Researcher: The target is a nucleotidyltransferase from Cyanophyceae.

Target sequence: MSSRSWQLRVQDILERIDAISELVIEVSFEDVQNNISLTKAILFDLLVIGEASANIDELIRQKYPEIPWRDIISMRNLVIHEYFRVSLEILWDTVKNDLPTLKQQLQNLLEKESQSSQ

Starting nanobody, numbered sequentially along the chain: QVQLQESGGGLVQAGGSLRLSCAASGNIYILASMGWYRQAPGKEREFVASILGEDNTSYADSVKGRFTISRDNAKNTVYLQMNSLKPEDTAVYYCAVRSLFGSRTSTKAKYWGQGTQVTVSS

Modelled complex:
């Protein structure tokens, strides 16, 4: 495994978090409830986050156990197989409360790994 | 609106078993991370177990090997099988619904049940 591969996956995750943030700028929960296209776009970006997380080196994931890797990876399979039973309240809470925290955790990961490789 | 109803608590001798149930009303259980938490007298609420989907489970170290979390999506219900109970397991047990990526050990939750008392006598 090369450091380039897992770093690209982390960048993919950060890009999808930013994409979701862009999708929901000045968007209310009521707007999400009335916009199936917006909901599908958010779900697609969450799937990409889960897939990219699964492709990060296990050794890297073990070094940062505060990041909920298993939950993020498992979410991909749940959305693929159960999307018609998605709770919009939980989805919205994830977008508003969990994704910003995950972004900071991943930025910290990149910073620490850059320092370790020096 | 989501409501969580716990049941199955009670008084049990040390070494005994109890099975807690948490019935959820509403359609949030499929992509919800469900959890059990407990609060002993004079202590802060603490994480016990969580489940995402059917098999993504996590447990506090103090209950590993003794407690098993499971869910029945057809009944919209989450269970906590508690075996080899100890007096230190005495607490009010709460069912909770969490966001998808929230820390499993965090006491932040979207919805909480009212709690069910578990008392383990020596």
């Amino acid at each position: 495994m090369s450091s380039r591969s897992w770093q690209l996956r982390v960048q993919d995750i950060l890009e999808r978090i930013d994409a979701i943030s862009e999708l929901v700028i000045e968007v209310s929960f009521e707007d999400v409830q009335n916009n199936i296209s917006l909901t599908k776009a958010i779900l697609f970006d969450l799937l990409v986050i889960g897939e990219a997380s699964a492709n990060i080196d296990e050794l890297i994931r073990q070094k940062y156990p505060e990041i909920p890797w298993r939950d993020i990876i498992s979410m991909r399979n749940l959305v693929i197989h159960e999307y018609f039973r998605v709770s919009l309240e939980i989805l919205w809470d994830t977008v508003k409360n969990d994704l910003p925290t995950l972004k900071q955790q991943l930025q910290n990961l990149l910073e620490k790994e850059s320092q370790s490789s020096q | 609106q989501v409501q969580l109803q716990e049941s199955g608590g009670g008084l049990v001798q040390a070494g005994g078993s109890l099975r807690l149930s948490c019935a959820a009303s509403g359609n949030i259980y499929i992509l919800a991370s469900m959890g059990w938490y407990r609060q002993a007298p004079g202590k802060e609420r603490e994480f016990v177990a969580s489940i995402l989907g059917e098999d993504n489970t996590s447990y506090a170290d103090s209950v590993k090997g003794r407690f098993t979390i499971s869910r029945d999506n057809a009944k919209n219900t989450v269970y906590l099988q508690m075996n080899s109970l100890k007096p230190e397991d005495t607490a009010v047990y709460y069912c909770a619904v969490r966001s998808l990526f929230g820390s499993r050990t965090s006491t932040k939750a979207k919805y909480w049940g009212q709690g069910t008392q578990v008392t383990v006598s020596s």

Modeller: Every structure and binding effect discussed here is a computed prediction, not a measurement.

Researcher: In the binder's CDR3, Leu100 packs against the target's Ile90 and Thr94, with a backbone hydrogen bond to Thr94. What does Leu100 to Phe do?

Modeller: It is predicted to strengthen binding. Phenylalanine keeps those contacts and also reaches the target's Met75 and Val86, so the larger ring probably fills this nonpolar patch more completely. This variant becomes the baseline.

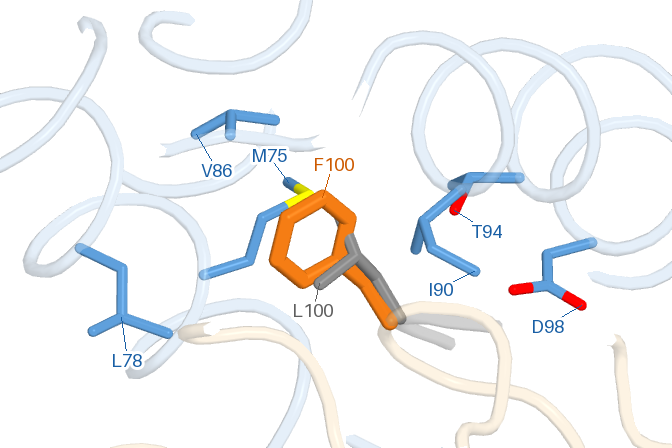
Leu100 to Phe, with the old side chain in gray, the new one in orange and target residues, including Met75, Val86, Ile90 and Thr94, in blue. Only one of the repeated predictions is pictured each time, with dashes for its possible hydrogen bonds; the text goes by what most predictions agree on, which may be fewer bonds.

Researcher: Next door, the binder's Phe101 lies against the target's Pro68, Ile72, Met75, Thr94, Asp98 and Leu99, and its backbone bonds to Asp98. What about Phe101 to Leu?

Modeller: Predicted binding is improved, and the substitution is carried forward. Leucine retains Ile72, Met75 and Asp98, including the backbone bond, and picks up Asp71 while giving up the rest. It may fit more comfortably beside the new Phe100, though the contacts alone don't explain the gain.

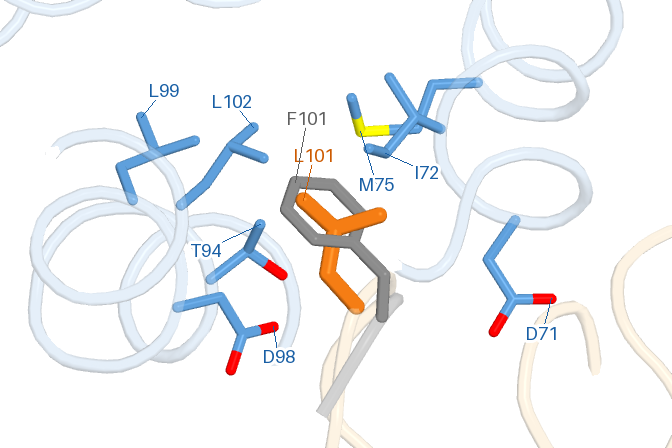
Phe101 to Leu, with the target's Asp71, Ile72, Met75 and Asp98.

Researcher: The binder's Ile30, in CDR1, has no stable contact with the target in this baseline. How does Ile30 to Arg fare?

Modeller: Predicted affinity is essentially unchanged, so the baseline stands. Arginine forms a salt bridge with the target's Glu82 but also comes near its Arg85. The attraction and repulsion may cancel.

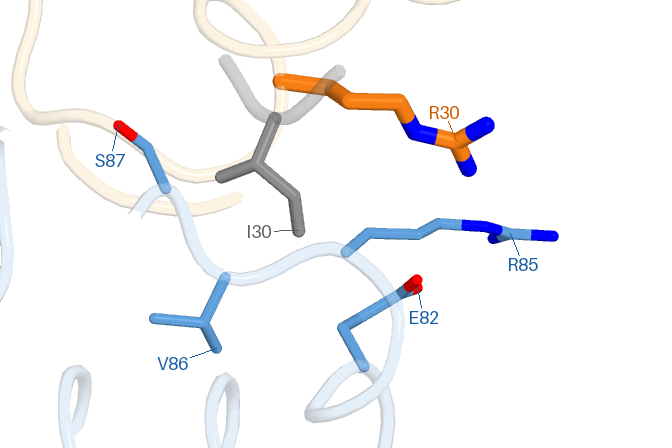
Ile30 to Arg, near the target's Glu82 and Arg85.

Researcher: Lys108, in the binder's CDR3, makes no lasting contact either. What if its charge is reversed, with Lys108 to Asp?

Modeller: The calculation has no real preference, and lysine stays. Aspartate doesn't engage the target, so the charge here probably matters little to the interface.

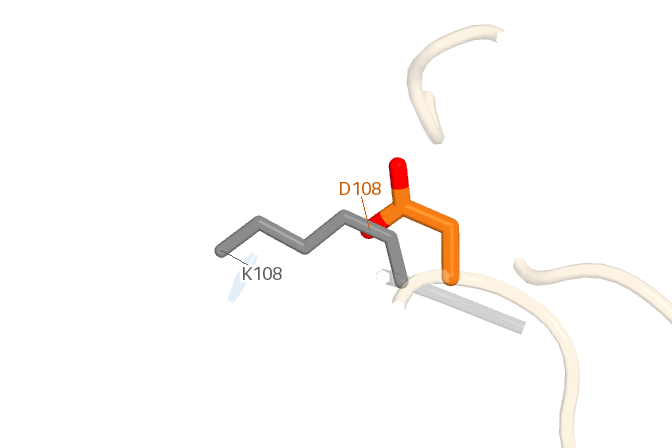
Lys108 to Asp, with no target residue close enough to draw.

Researcher: Asn56, in the binder's CDR2, hydrogen-bonds to the target's Arg70, Asp71 and Ser74, including the Arg70 backbone. What happens with Asn56 to Asp?

Modeller: That variant is predicted to bind far worse and is dropped. No reliable binding arrangement emerges. Asparagine's amide both donates and accepts hydrogen bonds, whereas aspartate only accepts and would put a negative charge beside the target's Asp71. The similar shape is evidently not enough.

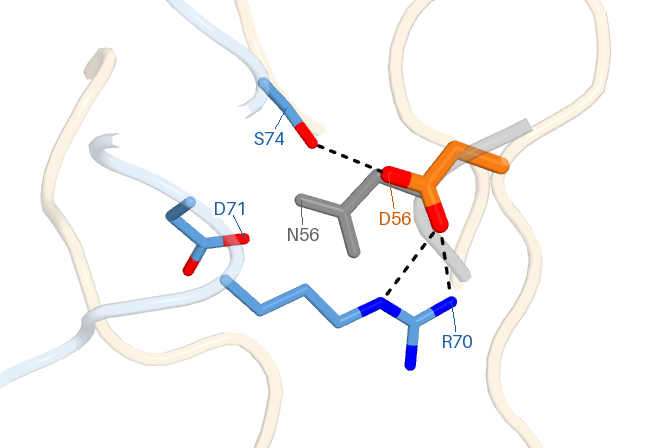
Asn56 to Asp, with the target's Arg70, Asp71 and Ser74.

Researcher: The binder's Ser99, in CDR3, rests against the target's Asp93 and hydrogen-bonds to its Asp98. What does Ser99 to Gly give?

Modeller: Predicted binding is sharply reduced, so serine is retained. The variant cannot be placed on the target with any certainty. Glycine removes the hydroxyl that can bond to Asp98, and it may also loosen the loop that presents the binder's Phe100 and Leu101.

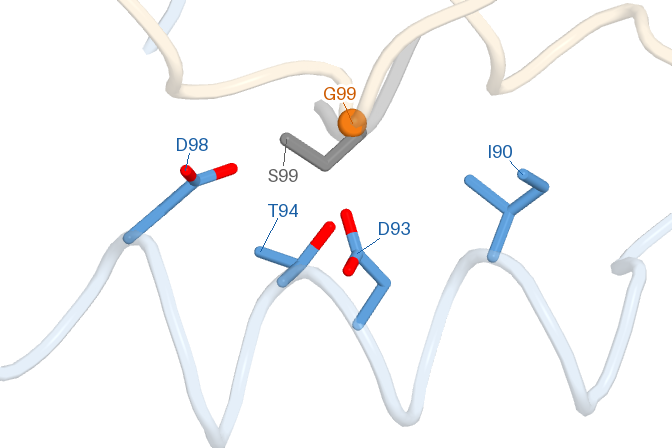
Ser99 to Gly, with the target's Asp93, Thr94 and Asp98.

Researcher: Gly53, in the binder's CDR2, only grazes the target's Leu78. How about Gly53 to Tyr?

Modeller: It is strongly disfavored by the calculation, and the baseline holds. Tyrosine does pack against the target's Asn77, Leu78 and Glu82, and the binder's Glu54 gains a hydrogen bond to Asn77. However, the binder's Asn56 loses its bond to Asp71, while its Leu52 and Ser99 lose packing against Ser74 and Asp93. The ring seems to make its own contacts by displacing more valuable ones.

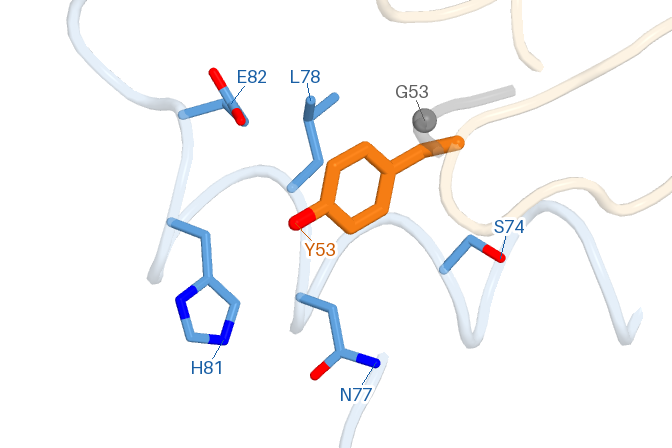
Gly53 to Tyr, with the target's Asn77, Leu78 and Glu82.

Researcher: Back at the binder's Ile30, which has no steady partner on the target, what does Ile30 to Thr do?

Modeller: It leaves predicted binding about where it was, and isoleucine stays. Threonine just brushes the target's Arg85 and Ser87. With nonpolar, charged and small polar side chains all faring alike, this position appears to be a tolerant edge of the interface.

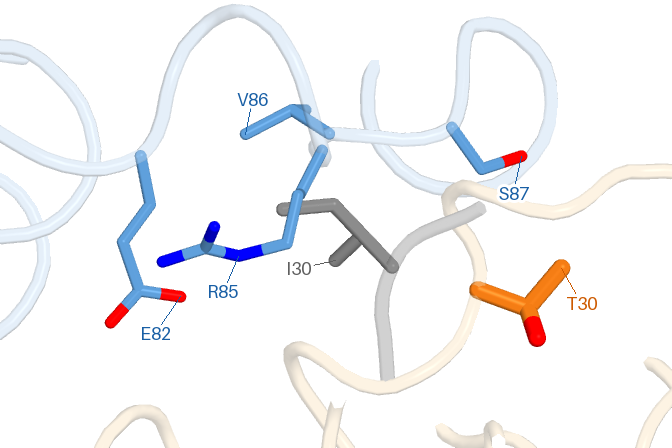
Ile30 to Thr, near the target's Arg85 and Ser87.

Researcher: The binder's Ser99 touches the acidic Asp93 and Asp98 of the target. What comes of Ser99 to Lys?

Modeller: Predicted affinity is much lower, and the substitution is discarded. The prediction doesn't settle on a dependable complex. Although the charges are complementary, lysine is probably too long for the space, and like glycine it lacks a hydroxyl close to the backbone.

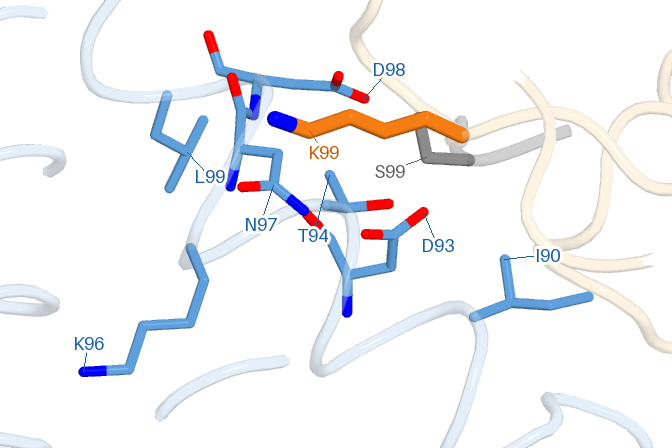
Ser99 to Lys, laid onto the earlier design's pose, with the target's Asp93, Thr94 and Asp98.

Researcher: The binder's Arg98, also in CDR3, makes only glancing contact with the target's Ile90. What about Arg98 to Met?

Modeller: This is predicted to weaken binding greatly, so arginine remains. No convincing bound structure results. Such a light contact doesn't account for the loss; the arginine may help hold CDR3 in shape or contribute useful positive charge near an acidic surface.

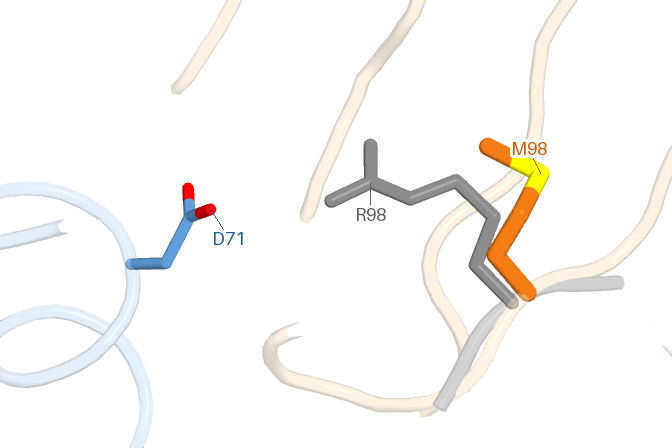
Arg98 to Met, with the target's Asp71.

Researcher: Ile28, in the binder's CDR1, packs against the target's Ser87. How does Ile28 to Ser turn out?

Modeller: The variant is predicted to bind better and becomes the baseline. Serine makes no persistent contact with the target, so no new interaction explains it. Perhaps a small polar residue suits this spot better than a bulky nonpolar one and lets the loop settle.

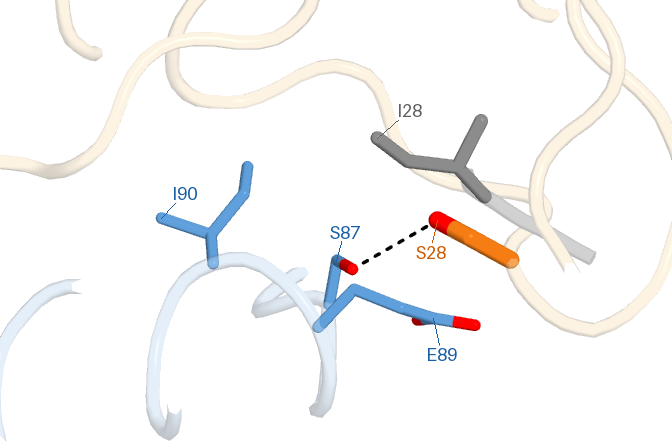
Ile28 to Ser, near the target's Ser87, Glu89 and Ile90.

Researcher: The binder's Asn56 still hydrogen-bonds to the target's Arg70, Asp71 and Ser74, and packs against Arg70 and Ser74. What does Asn56 to Tyr do?

Modeller: Predicted binding is greatly reduced, and asparagine is kept. The variant finds no well-defined position on the target. A large ring is unlikely to reproduce the amide's close hydrogen bonds. Taken with the aspartate result, this suggests the site needs a compact, neutral group that can both donate and accept.

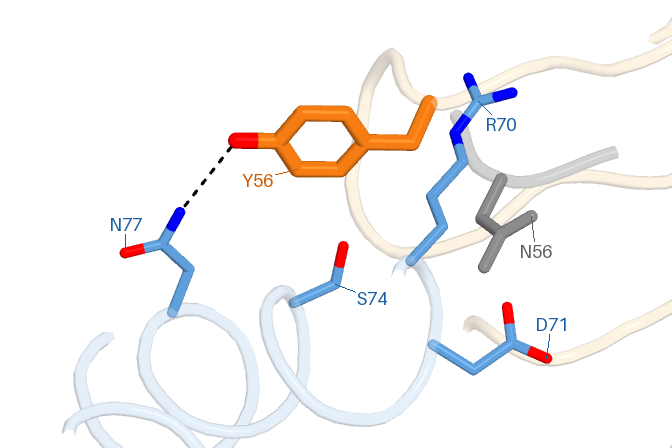
Asn56 to Tyr, with the target's Arg70, Asp71, Ser74 and Asn77.

Researcher: The binder's Ser99 still packs on the target's Asp93 and bonds to its Asp98. And Ser99 to Thr?

Modeller: That substitution is favored by the calculation and joins the baseline. Threonine keeps both interactions and adds packing against the target's Thr94. Elsewhere, the binder's Phe100 reaches Leu91 and its Lys110 forms a salt bridge with Glu89, although its Arg104 loses one with Asp71. Unlike glycine or lysine, threonine preserves the short hydroxyl, and its extra methyl probably tightens the fit.

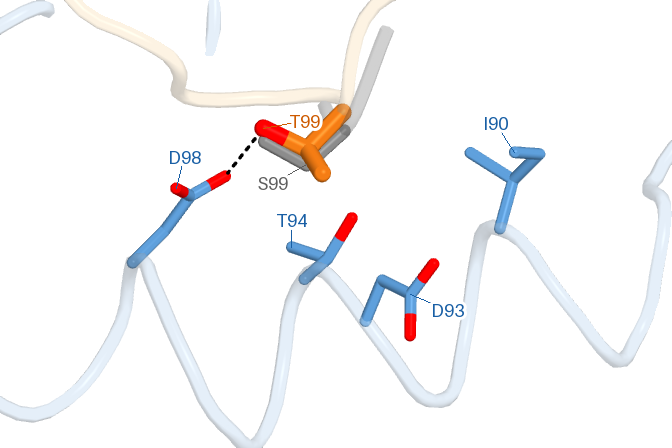
Ser99 to Thr, with the target's Asp93, Thr94 and Asp98.

Researcher: Ser58, in the binder's CDR2, has no regular contact with the target. What is the effect of Ser58 to Asn?

Modeller: Predicted affinity is lower, so serine stays. Asparagine gains a hydrogen bond to the target's Arg70, which leaves the decline unexplained by the contacts. A new bond to a flexible arginine may not repay the cost of displacing water and restricting both side chains.

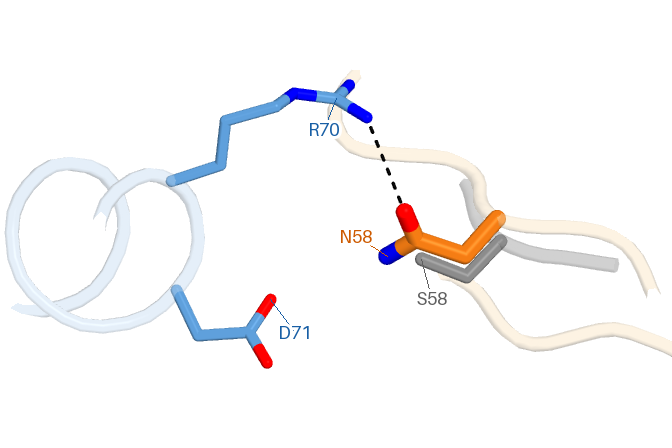
Ser58 to Asn, with the target's Arg70 and Asp71.

Researcher: Beside it, the binder's Thr57 hydrogen-bonds through its backbone to the target's Arg70. What about Thr57 to Ile?

Modeller: It is predicted to bind much worse and is set aside. The backbone bond survives, and the binder's Leu52 gains packing on the target's Leu78. But the binder's Ala32 loses Leu78, and salt bridges break from its framework Arg71 to Glu82 and from its Lys110 to Glu89. These scattered changes suggest that threonine helps shape CDR2, and that replacing it shifts how the nanobody sits.

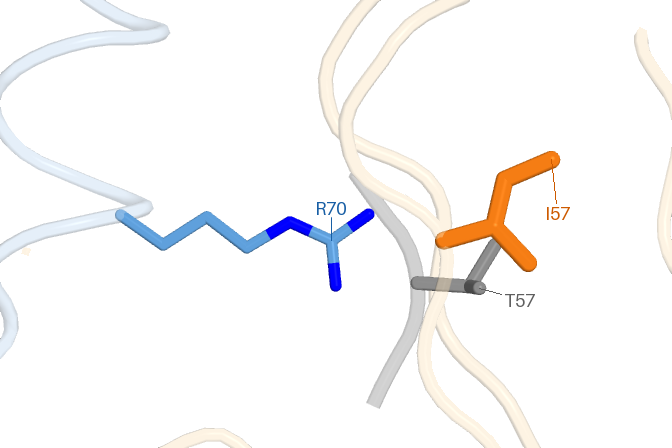
Thr57 to Ile, with the target's Arg70.

Researcher: Arg104, in the binder's CDR3, no longer has a stable target contact. How does Arg104 to Asn compare?

Modeller: The calculation disfavors it, and the baseline is unaltered. Asparagine makes no steady contact either, and the salt bridge between the binder's Lys110 and the target's Glu89 disappears. The effect is presumably indirect, through loop shape or the loss of positive charge.

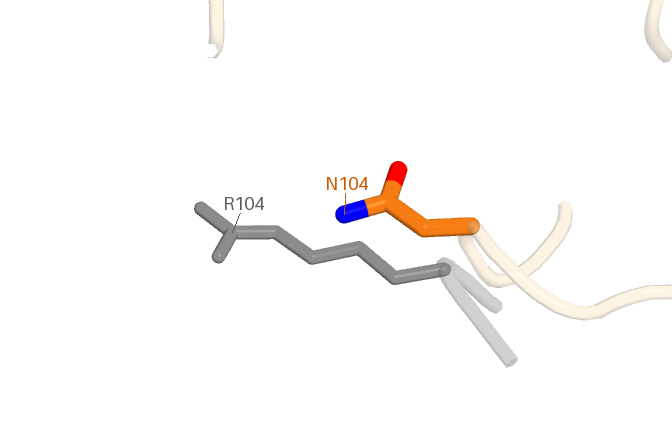
Arg104 to Asn, with no target residue close enough to draw.

Researcher: The binder's Ala32, in CDR1, packs against the target's Leu78. What does Ala32 to Leu do?

Modeller: It is predicted to weaken binding, so alanine remains. Leucine touches both Leu78 and Glu82 of the target. Meanwhile the binder's Asn56 loses packing on Ser74, its Phe100 loses Leu91, and its Lys110 loses the Glu89 salt bridge. The extra bulk probably nudges the other loops out of place.

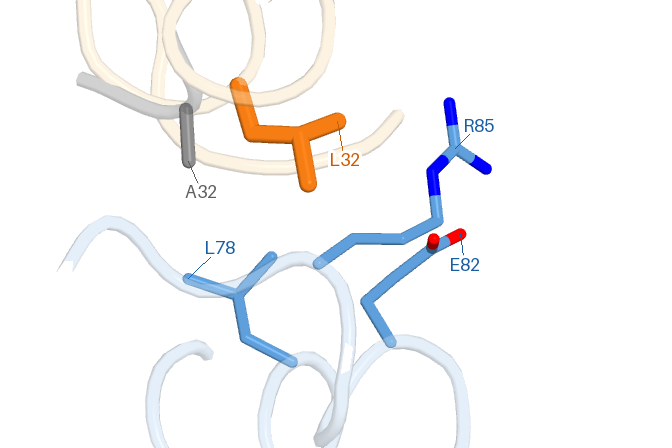
Ala32 to Leu, with the target's Leu78, Glu82 and Arg85.

Researcher: Which design comes out best overall?

Modeller: The one combining Leu100 to Phe, Phe101 to Leu, Ile28 to Ser and Ser99 to Thr. It is predicted to bind far better than the starting nanobody, and its modelled interface is well defined.

Final sequence: QVQLQESGGGLVQAGGSLRLSCAASGNSYILASMGWYRQAPGKEREFVASILGEDNTSYADSVKGRFTISRDNAKNTVYLQMNSLKPEDTAVYYCAVRTFLGSRTSTKAKYWGQGTQVTVSS

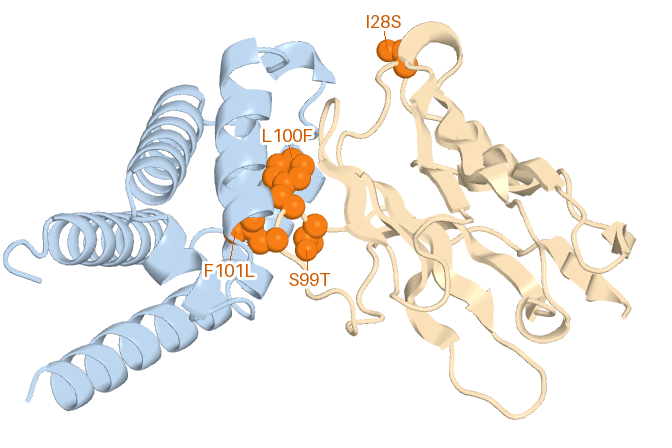
The whole final complex, with the target in pale blue, the binder in pale orange and side chains that differ from the start as orange spheres.

Researcher: So what does this target want from a binder?

Modeller: The predictions favor a nonpolar CDR3 core held in place by hydrogen bonds. An aromatic ring at binder position 100 covers the target's Met75, Leu78, Val86, Ile90, Leu91 and Thr94, while a leucine at 101 lies against Ile72 and Met75. Position 99 needs a short side chain with a hydroxyl, preferably threonine, to bond to the target's Asp98, which also holds the backbone of binder residues 101 and 102.

In CDR2, they favor asparagine at 56, facing the target's Arg70, Asp71 and Ser74, with Thr57 and Ser58 left in place. Salt bridges complete the interface, from the binder's Lys110 to the target's Glu89 and Asp93, and from the binder's Arg71 to Glu82. Serine is preferred to isoleucine at binder position 28, while 30 and 108 tolerate the changes tried.

The calculations argue against bulk at binder positions 32 and 53, an acid or a ring at 56, and glycine or lysine at 99. They also favor keeping the binder's Arg98 and Arg104, even though neither makes much direct contact.